# Side-chain changes in a minibinder against a Sphingobacterium DUF5004 protein

A loop tyrosine with a phenylalanine for its neighbour is the most distinctive residue of this site on the DUF5004 domain-containing protein from Sphingobacterium. The binder is an 84-residue minibinder.

Target sequence: MLKKLLVIGFCISLMSCNDDSVVNPLDVKQTVASELKNTVWTPTYAASNESGTHVREDVSKAYFSKVKFVDDVVELTARSGGVVRYGYDITNADNATSIPDPLQITVKTNYANLIFTVPRNYSDMEMYLKIKEDAPLFYEARYQK

Starting binder: SKLKLKISPGDYLKHLENNEYENKDIGSSLMYIEDRKFKLRHKGKDSIITIGEKDIEELFKENSDDPFDFIEAILEKAVELKNQ

Predicted starting complex, target first:
Amino acid sequence: MLKKLLVIGFCISLMSCNDDSVVNPLDVKQTVASELKNTVWTPTYAASNESGTHVREDVSKAYFSKVKFVDDVVELTARSGGVVRYGYDITNADNATSIPDPLQITVKTNYANLIFTVPRNYSDMEMYLKIKEDAPLFYEARYQK
Amino acid sequence: SKLKLKISPGDYLKHLENNEYENKDIGSSLMYIEDRKFKLRHKGKDSIITIGEKDIEELFKENSDDPFDFIEAILEKAVELKNQ
Repeated sequence: MLKKLLVIGFCISLMSCNDDSVVNPLDVKQTVASELKNTVWTPTYAASNESGTHVREDVSKAYFSKVKFVDDVVELTARSGGVVRYGYDITNADNATSIPDPLQITVKTNYANLIFTVPRNYSDMEMYLKIKEDAPLFYEARYQK
Repeated sequence: SKLKLKISPGDYLKHLENNEYENKDIGSSLMYIEDRKFKLRHKGKDSIITIGEKDIEELFKENSDDPFDFIEAILEKAVELKNQ
């Protein structure tokens, strides 16, 4: 009995390894949230055009010095050391039929744009931040766990 | 930088709309309500603090390089006003 169940389960898994399987978007978002939960990310790369041109900057100048996912929010540590918390959504999962790669996480802020891009294997995280839509100022960073 | 000439105090205060900025080292947090009114939580007590327009502009001039340096300065001012 148990050996037959293992073989059947293994065969089903092999038959479903194609990306053709239909996935419920809510299940995708719940899976991603579970993987992000309690993860802490620190910068490995920083860049911006704050100086007037787009240049790489010292990692200590990353706009957020720490990013932590806690339940349904993202906790952002500012360069000053203060902490702010926002809701987020996995915006490229809304109509997904499979888990997106990379994942696009949009933070629910009053910024023009705050997006994290995370590969499906969660190996790193890229940030793009634009504070005001009509201003040319923007910030980029990369993070790892 | 010339890029910062298009940024206003209001652009930085957007970080606090419906969100708290917390400084755990002093046990305080700040949220922006409207019209230079802030909800300050300090030593376990909540207060509504209004900061004058001239004070906002002065703090912005001194801390325009980073929105969170500005917000931290706002928090410090709110605590000062609470303790008066």

Nothing is measured in the laboratory: all structures are computed, and each effect is judged from the predicted interface.

At the start, binder helix 1 lies against target Tyr86, Asn110 and Tyr111, and binder strand 1 pairs with target Val83. Helix 3 meets the neighbouring target aromatics, Tyr63 and Phe64. Each step modifies the best design so far.

## 1. F68I

F68I is predicted to be very harmful. In helix 3, binder Phe68 rests against target Tyr63, Phe64, Ala78 and Val84, whereas the isoleucine variant cannot be placed reliably on the target. A smaller, β-branched side chain probably cannot cover this hydrophobic patch as the flat ring does.

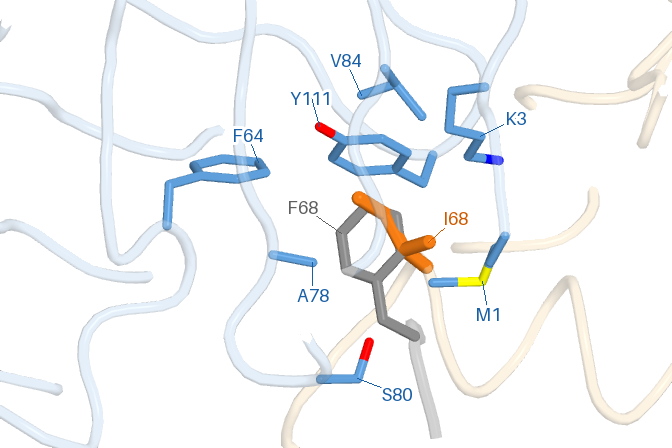
F68I near target Phe64, Ala78 and Val84, with the old side chain gray, the new one orange and target residues blue. The close-ups each come from a single predicted structure, whose polar contacts are dashed; the text counts only contacts that most of the models share.

## 2. E20K

E20K comes out behind in the prediction. Binder Glu20, in a loop, only grazes target Val83 and Val84, yet lysine leaves the binding mode uncertain. The charge reversal may matter, but such faint contacts do not explain the result.

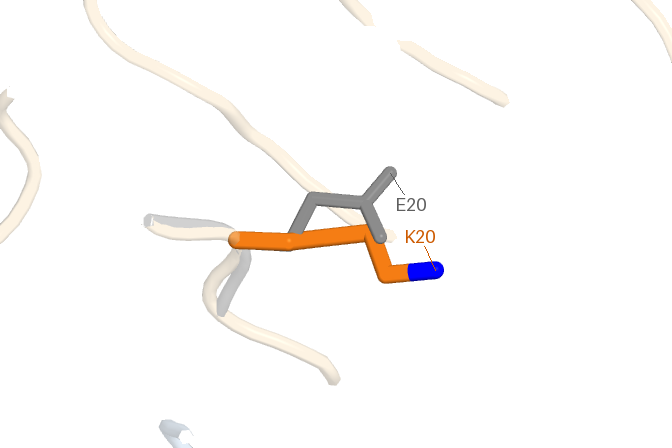
E20K, with no target residue close enough to be drawn.

## 3. E72Q

E72Q is predicted to be helpful and is carried forward. Glu72, in binder helix 3, has no lasting contact with the target, while Gln72 settles against target Ser80. Binder Lys14 also gains contact with target Tyr111. A neutral amide may be easier than a carboxylate to shield from water beside the serine.

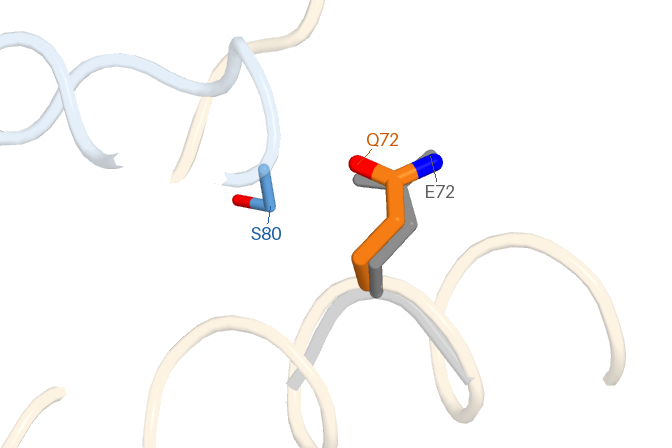
E72Q beside target Ser80.

## 4. F68I

Made with Gln72 in place, F68I again falls far behind in the prediction. The packing of binder Phe68 on target Tyr63, Phe64, Ala78 and Val84 gives way to an uncertain pose, so the nearby glutamine does not appear to compensate for the ring.

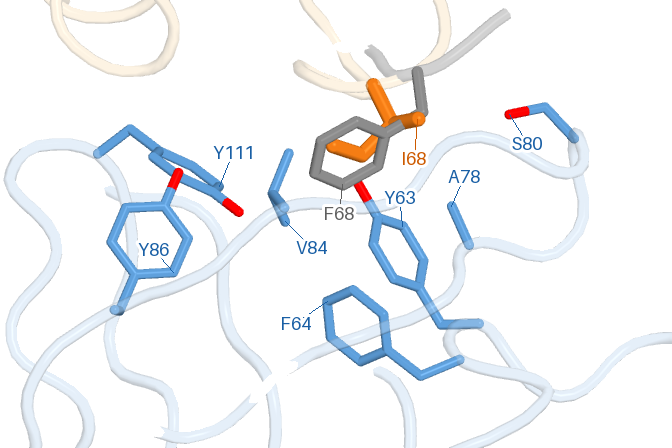
F68I among target Tyr63, Phe64, Ala78 and Val84.

## 5. E17Q

For E17Q, the predicted effect is strongly harmful. Either side chain at this binder loop position just brushes target Asn110. Elsewhere, hydrogen bonds disappear between the binder Lys6 backbone and target Lys132, and between binder Tyr21 and the target Gly82 backbone. The local contacts do not show why removing the charge costs so much.

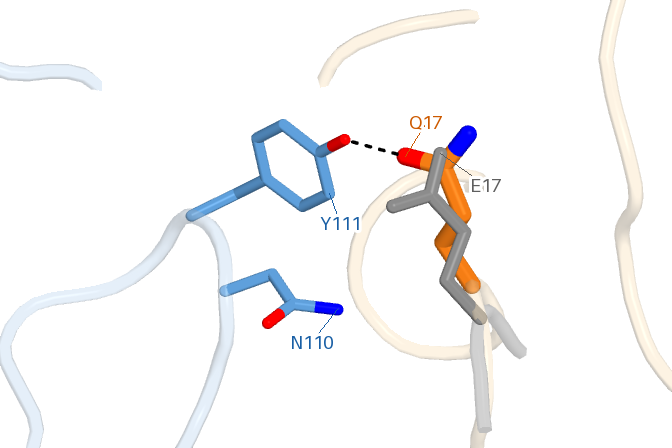
E17Q near target Asn110 and Tyr111.

## 6. L5Q

L5Q comes out ahead in the prediction and joins E72Q in the best design so far. Leu5, in the binder's N-terminal loop, scarcely reaches target Ala135, and Gln5 has no stable partner. The Lys6 hydrogen bond to target Lys132 is lost here too, so it seems dispensable. No new contact explains the gain, though a polar residue may suit a position with so little to pack against.

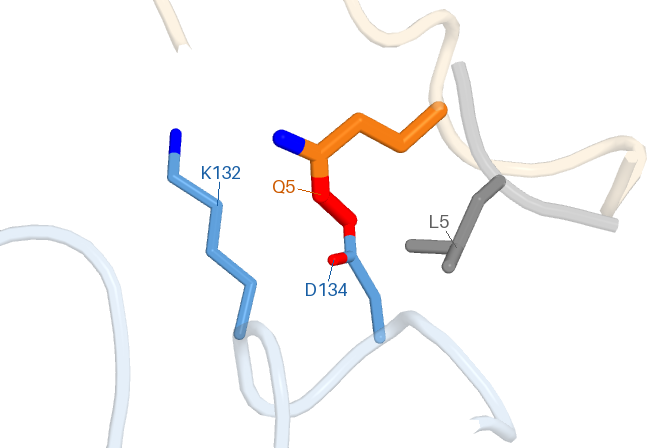
L5Q near target Lys132 and Asp134, with the old binder laid onto the new pose.

## 7. K14E and Y21F

Together, K14E and Y21F are predicted to be very harmful. In binder helix 1, Lys14 has no persistent contact in the current model, whereas Glu14 forms a salt bridge with target Arg85. In strand 1, Tyr21 hydrogen-bonds to target Ser80 and the Gly82 backbone and lies against Gly82 and Val84. Phe21, lacking the hydroxyl, only skims target Lys108.

The binder shifts, and its His15 and Asp66 lose their bonds to target Tyr86 and Tyr63, respectively. Either change could be responsible.

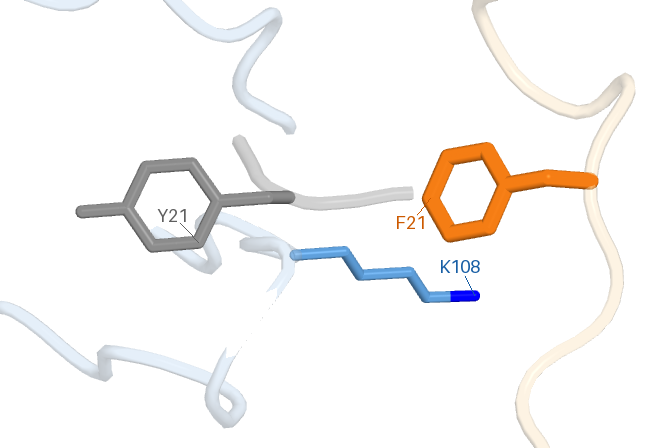
Y21F near target Lys108, with the old binder laid onto the new pose.

## 8. N19Y

The prediction puts N19Y far behind. Like Asn19, the new tyrosine in this binder loop rests on target Tyr86, and it adds a hydrogen bond to the target Lys108 backbone. Other contacts appear, including binder Tyr12 with target Ile131, but binder Asp66 loses its hydrogen bond to target Tyr63 and Phe68 loses its packing there. Accommodating the bulky ring may disturb the fit of helix 3.

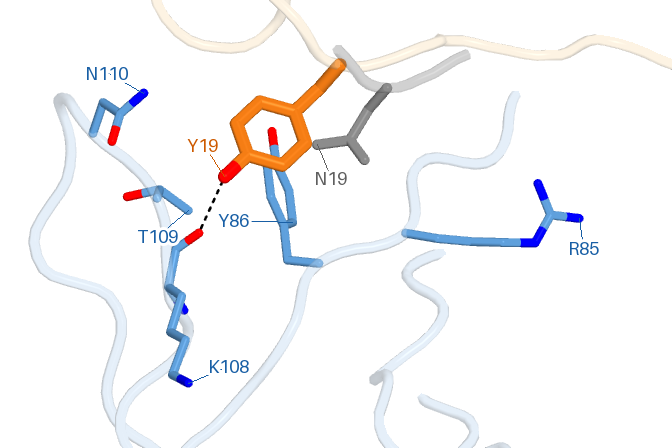
N19Y near target Tyr86 and Lys108.

## 9. D66K and F68L

D66K with F68L is predicted to do substantial harm. Binder Asp66, in the loop before helix 3, hydrogen-bonds to target Tyr63 and forms a salt bridge with Arg79. Lys66 instead touches target Glu50 and brings a positive charge close to Arg79. Leu68 keeps target Tyr63, Phe64 and Ala78 and adds a backbone hydrogen bond to Tyr63, but misses Val84. Charge repulsion and poorer filling of the patch may both contribute.

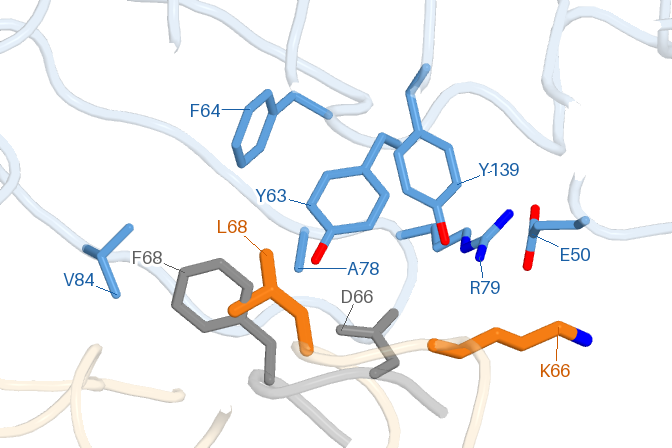
D66K and F68L near target Glu50, Tyr63, Phe64 and Arg79.

## 10. H15Y and D66I

The pairing of H15Y and D66I comes out far behind in the prediction. His15, in binder helix 1, lies against target Tyr111 and bonds through its backbone to Tyr86, while Asp66 engages target Tyr63 and Arg79. The variant has no dependable pose. Isoleucine cannot preserve the salt bridge, but its effect cannot be separated from the tyrosine's.

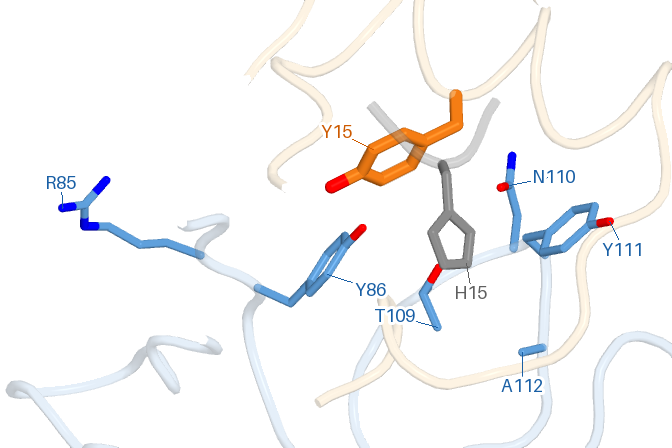
H15Y near target Tyr86, Thr109 and Tyr111, with the variant laid onto the earlier design's pose.

## 11. Q5E and Y12F

Q5E plus Y12F is predicted to be harmful. Binder position 5 stays clear of the target with either residue. In helix 1, Phe12 reaches target Ile131, which Tyr12 does not steadily touch, and binder Asn23 gains a hydrogen bond to the target Ser80 backbone. These added contacts leave the setback unexplained.

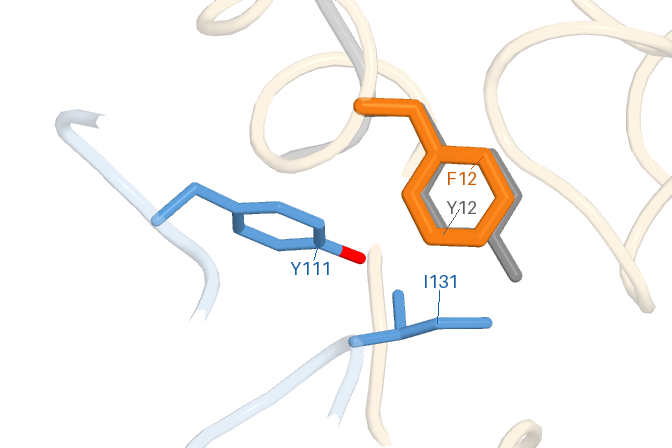
Y12F near target Tyr111 and Ile131.

## 12. F68L

On its own, F68L lands far behind in the prediction. Binder Leu68 retains target Tyr63 and Ala78 but loses Phe64 and Val84, a loss that new contact between binder Asn23 and target Gly82 does not offset. With both leucine and isoleucine faring badly, the patch appears to need the breadth of an aromatic ring.

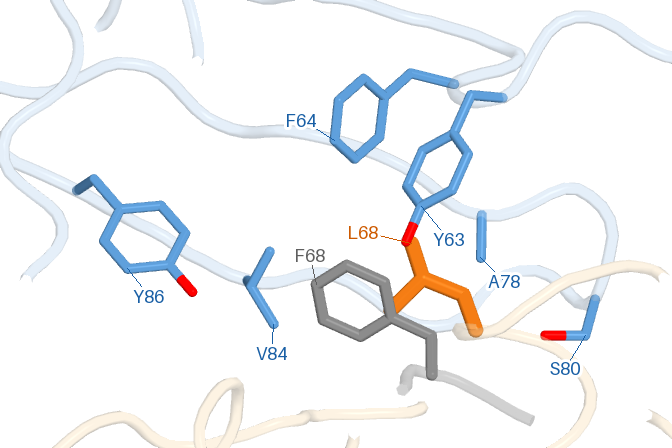
F68L among target Tyr63, Phe64, Ala78 and Val84.

## 13. H15F and L16I

H15F and L16I are jointly predicted to be helpful, and both are carried forward. In binder helix 1, Phe15 keeps the backbone hydrogen bond to target Tyr86 and extends the packing from Tyr111 alone to Thr109, Ala112 and Leu129. Neither Leu16 nor Ile16 makes lasting contact with the target.

Binder Lys4 gains a salt bridge with target Glu50, although binder Tyr21 and Asp66 lose their hydrogen bonds to target Gly82 and Tyr63, respectively. A nonpolar ring plausibly suits this largely hydrophobic pocket better than histidine, but no variant separates the two changes.

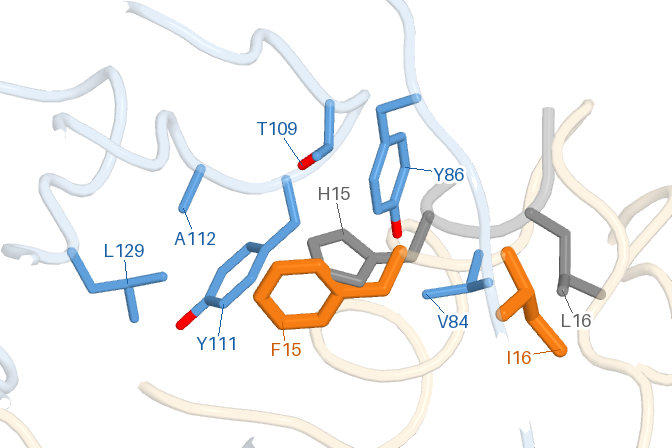
H15F and L16I near target Thr109, Tyr111, Ala112 and Leu129.

## 14. L3K and E22K

L3K with E22K is predicted to be harmless but brings no gain, and neither is kept. In the binder's N-terminal loop, Lys3 gives up the contact of Leu3 with target Phe138. In strand 1, Lys22 loses the salt bridge to target Arg85 but preserves backbone pairing with Val83.

The binder shifts, and its Phe15 leaves target Thr109 and Tyr111. New hydrogen bonds from binder Lys6 to target Lys132 and binder Asp11 to target Tyr111 may compensate.

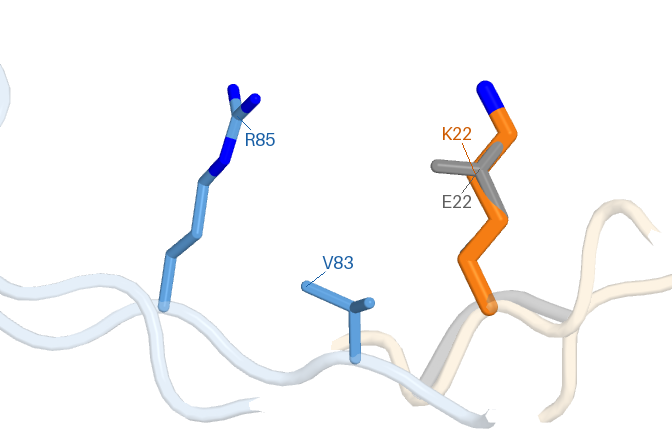
E22K beside target Val83 and Arg85.

## 15. E22D and P67G

E22D and P67G come out about level in the prediction and are not adopted. The shorter binder Asp22 loses the salt bridge to target Arg85 while still pairing with Val83, again suggesting that the backbone matters more than the charge. In helix 3, Gly67 exchanges proline's packing on target Tyr63 for a backbone hydrogen bond to it. As in step 14, binder Phe15 loses some packing while Lys6 and Asp11 gain hydrogen bonds.

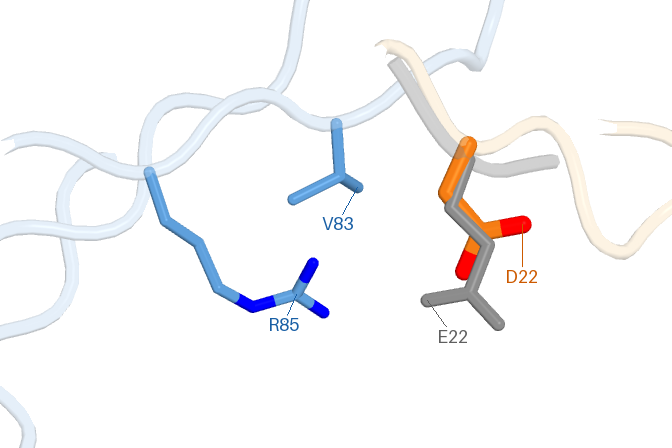
E22D beside target Val83 and Arg85.

## 16. K2W and N19S

The combination of K2W and N19S is predicted to be harmless, with no advantage, and is left out. Lys2, near the binder's N-terminus, grazes target Ser51, and Trp2 finds no regular partner. Binder Ser19 matches Asn19, bonding to the target Arg85 backbone and resting on Tyr86, so a small polar residue seems sufficient. Binder Asn18 gains a hydrogen bond to target Asn110, while Lys4 loses its salt bridge with target Glu50.

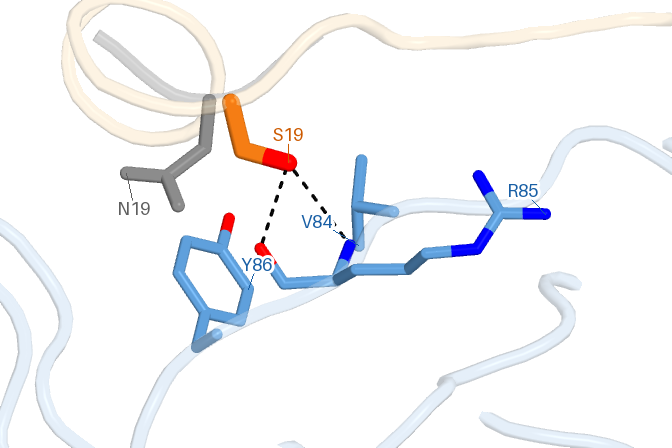
N19S near target Arg85 and Tyr86.

## The final design and what the target favors

The best design overall comes from step 13 and carries L5Q, H15F, L16I and E72Q. It comes out far ahead of the start in the prediction, with a confidently modelled interface.

Final binder: SKLKQKISPGDYLKFIENNEYENKDIGSSLMYIEDRKFKLRHKGKDSIITIGEKDIEELFKENSDDPFDFIQAILEKAVELKNQ

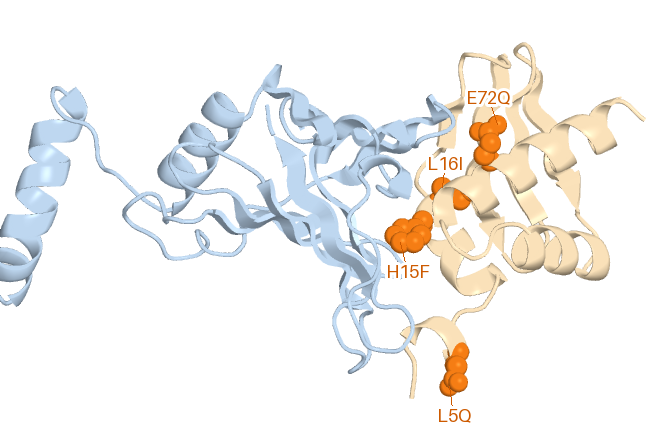
The final complex, with the target pale blue, the binder pale orange and side chains that differ from the start as orange spheres.

The predictions favor two aromatic anchors on the binder. Phe68 sits on target Phe64 and Ala78 in the final model, and Phe15, introduced together with Ile16, fills the pocket of target Thr109, Tyr111, Ala112 and Leu129.

Polar residues support these anchors. The models prefer neutral glutamine at binder position 72, which hydrogen-bonds to target Ser80, and a small polar residue at 19. Binder Asp66 and Asp69 complement target Arg79, and Tyr21 offers its hydroxyl to Ser80, although none of these three is tested alone. Binder position 22 keeps its backbone pairing with target Val83 with acidic or basic side chains, and glutamine is preferred to leucine at the peripheral position 5.

The predictions disfavor leucine or isoleucine at binder position 68, tyrosine at 19, and replacing Glu17 with glutamine or Glu20 with lysine. They also caution against a positive charge facing target Arg79, and against adding peripheral contacts at the expense of the fit around target Tyr63 and Phe64.